Engineer: The target is a phage ABA sandwich domain-containing protein: MANLIPQIAQMLGVELGEEFKIKGYEEWFYKFDNDRVLMFKHNDDVKMPVAPVSVYVAFLALLRGECEIIKLPWKPKKGETYYTFALLGDKWVVRSSWWGGFPNEYALLDKGWVYRTCEKAQAALPAVAKEIGVEYEL

The starting nanobody, numbered sequentially, is: QVQLQESGGGLVQPGGSLRLSCAASGSIYDLDAIGWYRQVPGKERELVATILNIGLPSFADSARGRFTISRGNAKNTVYLQMNNLKPEDTAVYYCWSPRGSSPESQTWGQGTQVTVSS

Predicted structure:
């Protein structure tokens, strides 16, 4: 019998290796590799696959149409430039950095504060700063 | 060149508390993030907590709910407050910064021993 994992991923609208969330099971991240679905978190330096039984609960619910995939926003590859917010003095500013895969970077990603271009970060900064009550400078 | 120096480690009974300090020498305004890792002998260093210069803390599951992380008023010191300590928290705790554009640019302190034992 042929390996159906790549075909299932395609039918669900994700690629192999693409990280996603499942609505209703949002504590964890999921991805397909060639042989299985993985369930993991980013708050450790090492992604840890979970026992197959626990991943099957969310996966079966997904296959039965009881929940949906949540596609994640863009995430940089290791070494890729991204834009985010940082302090300069007492003001928030846009700053570029290179993606290292560090826990602090995943915290920024979880907040939605990781941008592909400077222009996108600059466009977002005024609303973000207003929501959290900080001063900013473009 | 930035250097990190830990202090505040020691011996404590289970259920007790310790406050670790990390002092950065050099320009702390260039440090977008500071964090804490810990290491049990024979194992790899594992994340405990991080904090950004914009104040967004992040925690490993083992630390969430028991530990807090903060920057000091002068922003040259980071504190890790550890409450309800357990024997499995025994480790050498390292201050860390992902300074620079590559993994080789990470900065580590020399470590401070935390021992949780009766």
């Amino acid at each position: 019998m042929a390996n159906l994992i790549p075909q299932i991923a395609q039918m669900l609208g994700v690629e192999l290796g693409e990280e996603f969330k499942i609505k209703g099971y949002e504590e964890w991240f999921y991805k397909f590799d060639n042989d299985r679905v993985l369930m993991f978190k980013h708050n450790d330096d090492v992604k840890m696959p979970v026992a197959p039984v626990s991943v099957y609960v969310a996966f079966l619910a997904l296959l039965r149409g009881e929940c949906e995939i949540i596609k994640l926003p863009w995430k940089p590859k290791k070494g890729e430039t991204y834009y985010t917010f940082a302090l300069l003095g007492d003001k928030w500013v846009v700053r570029s950095s290179w993606w290292g895969g560090f826990p602090n970077e995943y915290a920024l990603l979880d907040k939605g504060w990781v941008y592909r271009t400077c222009e996108k970060a600059q466009a977002a900064l005024p609303a973000v700063a207003k929501e959290i009550g900080v001063e900013y400078e473009l | 060149q930035v250097q990190l120096q830990e202090s505040g480690g020691g011996l404590v009974q289970p259920g007790g508390s310790l406050r670790l300090s990390c002092a950065a020498s050099g320009s702390i305004y260039d440090l977008d993030a500071i964090g804490w890792y810990r290491q049990v002998p024979g194992k790899e260093r594992e994340l405990v907590a991080t904090i950004l210069n914009i104040g967004l803390p992040s925690f490993a599951d083992s630390a969430r709910g028991r530990f807090t992380i903060s920057r000091g008023n002068a922003k040259n010191t980071v504190y890790l407050q550890m409450n309800n300590l357990k024997p499995e928290d025994t480790a050498v705790y390292y201050c860390w910064s992902p300074r620079g554009s590559s993994p080789e640019s990470q900065t580590w302190g020399q470590g401070t021993q935390v021992t949780v034992s009766s």

Analyst: The structures are computed, so every effect on binding is a prediction rather than a measurement.

Engineer: What does arginine in place of Ser101 do in the binder's CDR3?

Analyst: It is predicted to be tolerated, with no real gain, so the starting design remains the incumbent. Serine rests against target Trp98, whereas the longer arginine only grazes it. Elsewhere, binder Tyr29 gains target Leu87 while binder Leu56 loses target Leu108.

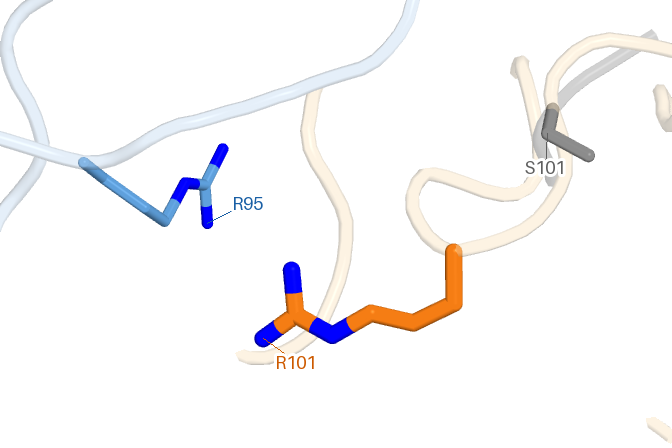
Arginine (orange) in place of Ser101 (gray), with target Arg95 (blue) and the old binder overlaid on the new pose. In every panel, a dashed line is a polar contact in that particular model; a bond that most other predictions lack is treated as absent in the text.

Engineer: And valine in place of Asn53, in CDR2?

Analyst: Predicted binding is weaker. Asparagine hydrogen-bonds to the backbone of target Leu87, which a valine side chain cannot do. That may explain the loss, though the variant cannot be placed reliably on the target.

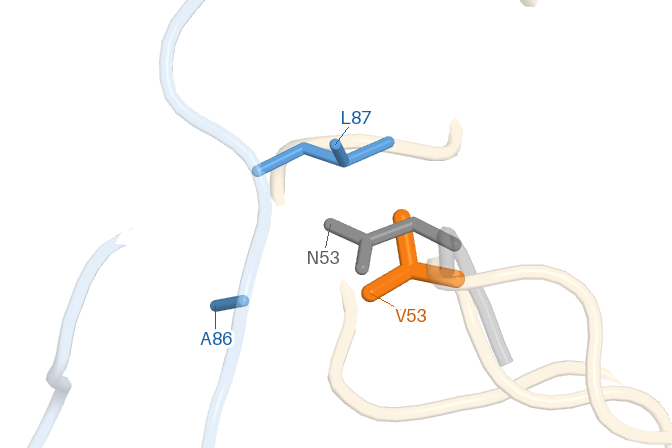
Valine in place of Asn53, with target Ala86 and Leu87.

Engineer: What about valine in place of Trp96, serine in place of Pro98 and glycine in place of Pro103, all in CDR3?

Analyst: The combination is computed to be unfavorable. Binder Trp96 and Pro98 originally lie against target Phe102, which binder Pro103 brushes. The variant's pose is uncertain. Removing three rings plausibly uncovers that phenylalanine and loosens the loop, but no single substitution can be blamed.

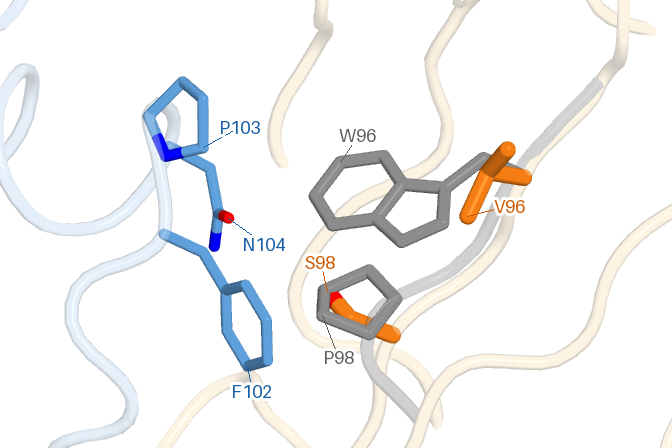
Serine in place of Pro98 and valine in place of Trp96, overlaid on the earlier pose, with target Phe102, Pro103 and Asn104.

Engineer: How does phenylalanine in place of Leu31 fare in CDR1?

Analyst: It is superior by the score and becomes the incumbent. Leucine has no stable contact and phenylalanine only skims target Arg95, so the benefit may be indirect. The pose shifts: binder Asp32 gains a hydrogen bond to target Ser97, and binder Tyr29 and Asn53 settle against target Leu87 and Ala86, respectively.

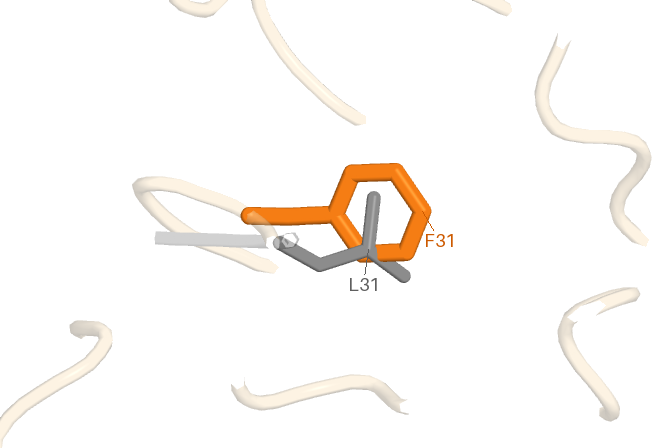
Phenylalanine in place of Leu31, with no target residue near enough to draw.

Engineer: And proline in place of Glu104, in CDR3?

Analyst: The predicted effect is positive, and proline is kept. Glutamate makes no lasting contact, while proline nestles among target Gly79, Trp98, Trp99, Gly100 and Phe102. Binder Gly100 also gains a backbone-to-backbone hydrogen bond with target Trp98. A rigid, nonpolar ring probably suits this aromatic patch better than a flexible acid.

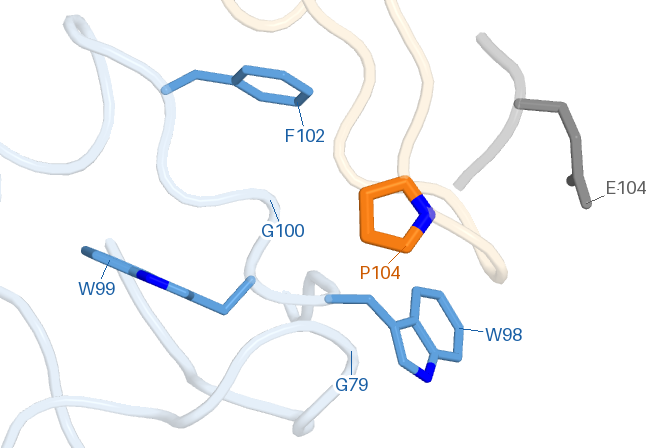
Proline in place of Glu104, with target Gly79, Trp98, Trp99, Gly100 and Phe102, and the old binder overlaid on the new pose.

Engineer: Take lysine in place of Ile54 in CDR2, with tryptophan in place of Arg99 and alanine in place of Gly100 in CDR3.

Analyst: That is predicted to be severely damaging, and no dependable pose emerges. In the incumbent, Ile54 sits against target Ala86, Trp92 and Trp113, a greasy site where burying a charge would likely be costly. Binder Arg99 hardly engages the target, but binder Gly100 hydrogen-bonds through its backbone to target Ser97 and Trp98, so the CDR3 changes may contribute too.

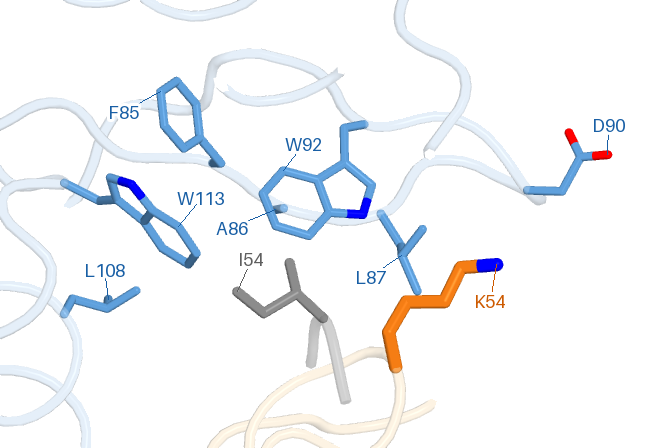
Lysine in place of Ile54, overlaid on the earlier pose, with target residues including Ala86, Trp92 and Trp113.

Engineer: What follows from valine in place of Pro98?

Analyst: Predicted binding is much weaker. Valine still meets target Phe102, but binder Trp96 loses that residue, and binder Gly100 loses both hydrogen bonds. Proline may hold the loop in a shape its neighbors depend on.

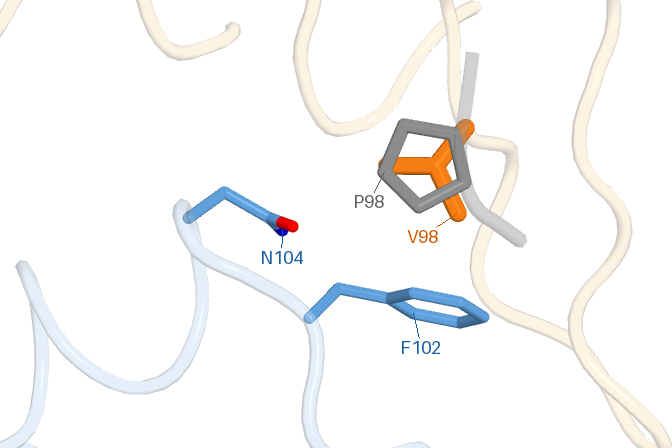
Valine in place of Pro98, with target Phe102 and Asn104.

Engineer: And arginine in place of both Tyr29 in CDR1 and Pro104 in CDR3?

Analyst: This variant is inferior by the score. Position 29 gives up target Leu87, and position 104 retains only target Trp98 from its broad patch. Flexible, charged side chains seem poor replacements for these rings, although the two effects cannot be separated.

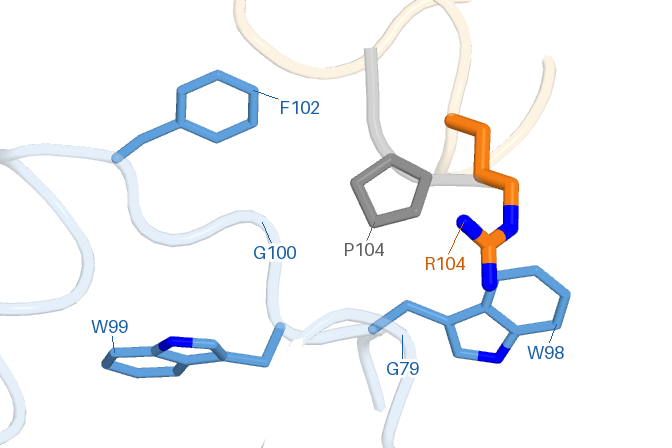
Arginine in place of Pro104, with target Gly79, Trp98, Trp99, Gly100 and Phe102.

Engineer: What about asparagine in place of the binder's Gly100?

Analyst: The predicted effect is about neutral, so the incumbent stands. Glycine's backbone bonds to target Ser97 and Trp98 give way to packing against both and an asparagine hydrogen bond to that serine, apparently an even trade.

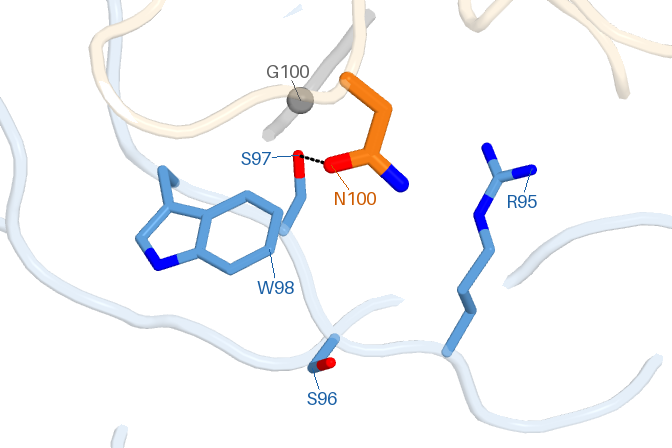
Asparagine in place of Gly100, with target Arg95, Ser96, Ser97 and Trp98.

Engineer: How about asparagine in place of Ser58 in CDR2, with lysine in place of Pro98?

Analyst: The pair is computed to be favorable, and both carry forward. Asn58 reaches target Ala107, where serine had no steady partner. Lys98 keeps proline's contact with target Phe102 and adds a salt bridge to target Glu105, plus hydrogen bonds to the target's Ser97 and Trp98 backbone. Its hydrocarbon stem and charged tip seem to match this mixed surface. The pose also shifts and binder Gly100 loses its hydrogen bonds, so the net gain belongs to the pair.

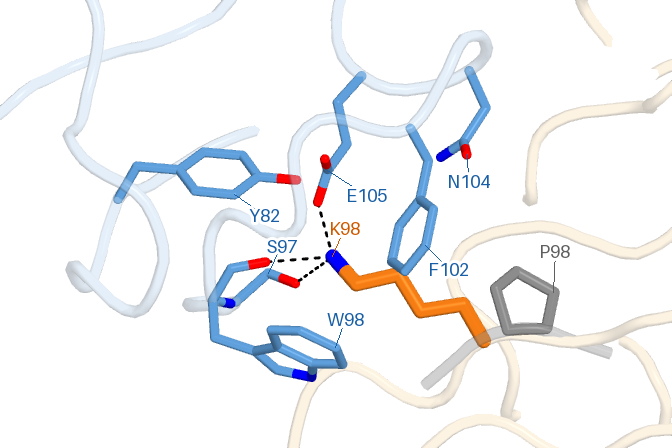
Lysine in place of Pro98, with target residues including Ser97, Trp98, Phe102 and Glu105.

Engineer: And arginine in place of Thr50, in CDR2?

Analyst: The predicted effect is strongly negative. Threonine only brushes target Asn104. Arginine presses against target Pro103 and Asn104, but the binder's framework Leu47 loses that proline and binder Trp96 loses target Phe102. The bulky newcomer may crowd out more useful contacts.

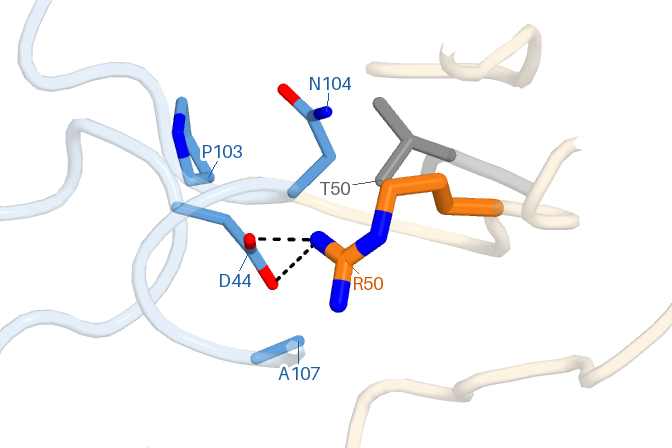
Arginine in place of Thr50, with target Asp44, Pro103, Asn104 and Ala107.

Engineer: Consider phenylalanine in place of Leu56 in CDR2, with proline in place of Gly100 and methionine in place of Ser101 in CDR3.

Analyst: Together they are predicted to be advantageous, and all join the incumbent. Leu56 contacts only target Lys111, whereas phenylalanine also reaches target Trp92, Trp113 and Ile132. Binder positions 100 and 101 touch the target lightly before and after. Fuller coverage of the hydrophobic patch is the likeliest explanation, though it is not isolated.

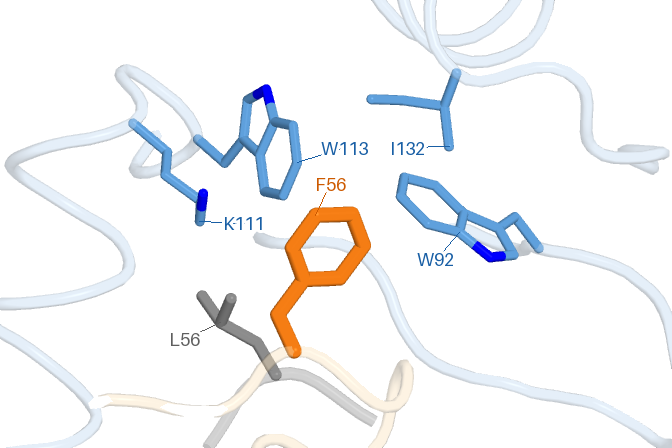
Phenylalanine in place of Leu56, with target Trp92, Lys111, Trp113 and Ile132.

Engineer: What of leucine in place of both Asn53 and Phe56, with serine in place of Met101?

Analyst: That is far inferior by the score. Leu53 lacks the hydrogen bond to the backbone of target Leu87, echoing valine there, and Leu56 falls back to target Lys111 alone. Position 101 grazes target Trp98 either way, which points toward the CDR2 substitutions.

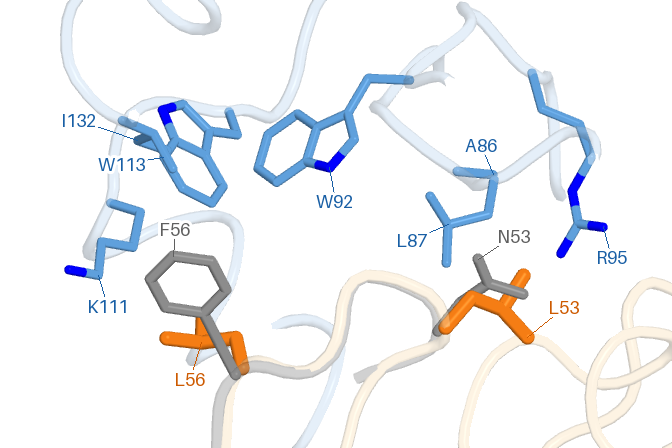
Leucine in place of Phe56 and Asn53, with target residues including Leu87, Trp92, Lys111 and Trp113.

Engineer: And isoleucine in place of Lys98?

Analyst: It is computed to be highly unfavorable. Isoleucine preserves the contact with target Phe102 but forfeits lysine's salt bridge and hydrogen bonds, while binder Trp96 loses target Pro103 and Asn104. This single substitution suggests that nonpolar bulk cannot stand in for the charged tip.

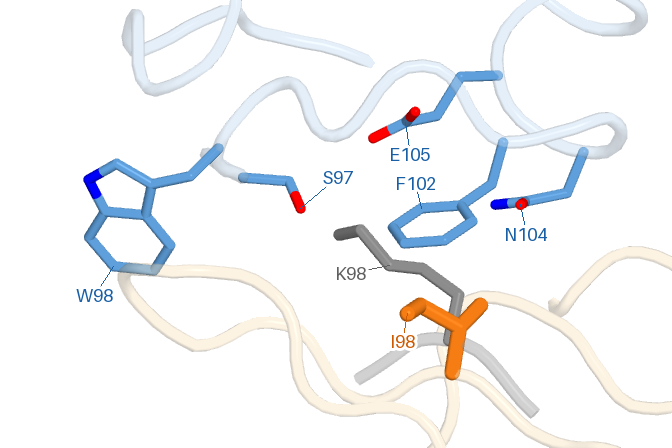
Isoleucine in place of Lys98, with target Ser97, Trp98, Phe102, Asn104 and Glu105.

Engineer: How do serine in place of Asn58, valine in place of Lys98 and glycine in place of Pro100 fare?

Analyst: Predicted binding is far weaker. Ser58 scarcely reaches target Ala107, and Val98 lies against target Phe102 and Asn104 without lysine's polar bonds. Binder Gly100 gains a backbone hydrogen bond to target Arg95, but CDR1 loses contacts with target Leu87, Arg95 and Ser97. The result fits the earlier valine and isoleucine variants at 98, without isolating that position.

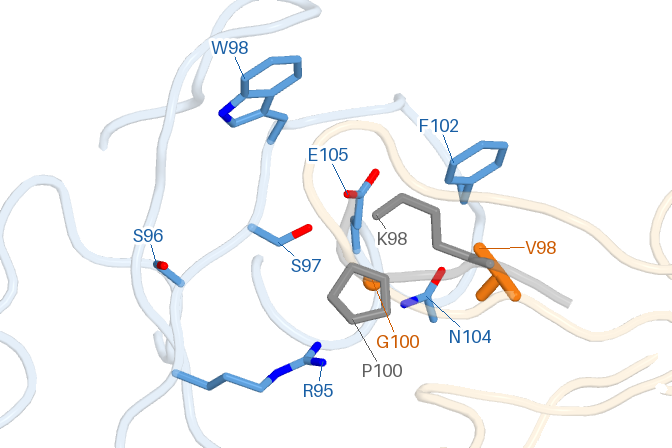
Valine in place of Lys98 and glycine in place of Pro100, with target residues including Arg95, Ser97, Phe102 and Glu105.

Engineer: Which design is best overall?

Analyst: The incumbent carrying Phe31, Phe56, Asn58, Lys98, Pro100, Met101 and Pro104. Its interface is modeled confidently, and its predicted binding is far stronger than the starting design's.

Its sequence is: QVQLQESGGGLVQPGGSLRLSCAASGSIYDFDAIGWYRQVPGKERELVATILNIGFPNFADSARGRFTISRGNAKNTVYLQMNNLKPEDTAVYYCWSKRPMSPPSQTWGQGTQVTVSS

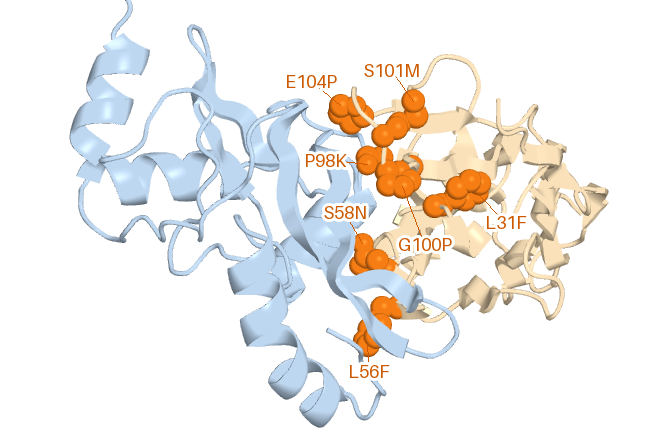
The final complex, with the target pale blue, the binder pale orange and side chains that differ from the start as orange spheres.

Engineer: What does this target want from a binder?

Analyst: In CDR2, the predictions favor hydrophobic Ile54 and aromatic Phe56 against target Trp92 and Trp113, with Asn53 hydrogen-bonding to the backbone of target Leu87. In CDR3, they favor aromatic Trp96 on target Phe102, compact Pro104 beside target Trp98 and Trp99, and positively charged Lys98 reaching target Glu105. In CDR1, acidic Asp32 pairs with target Arg95, though no variant tests it, and Phe31 appears to help indirectly.

They disfavor branched nonpolar side chains at binder positions 53 and 98 and arginine at 50. Positive charges at 29, 54 and 104 also look unfavorable, though that evidence comes only from combined substitutions.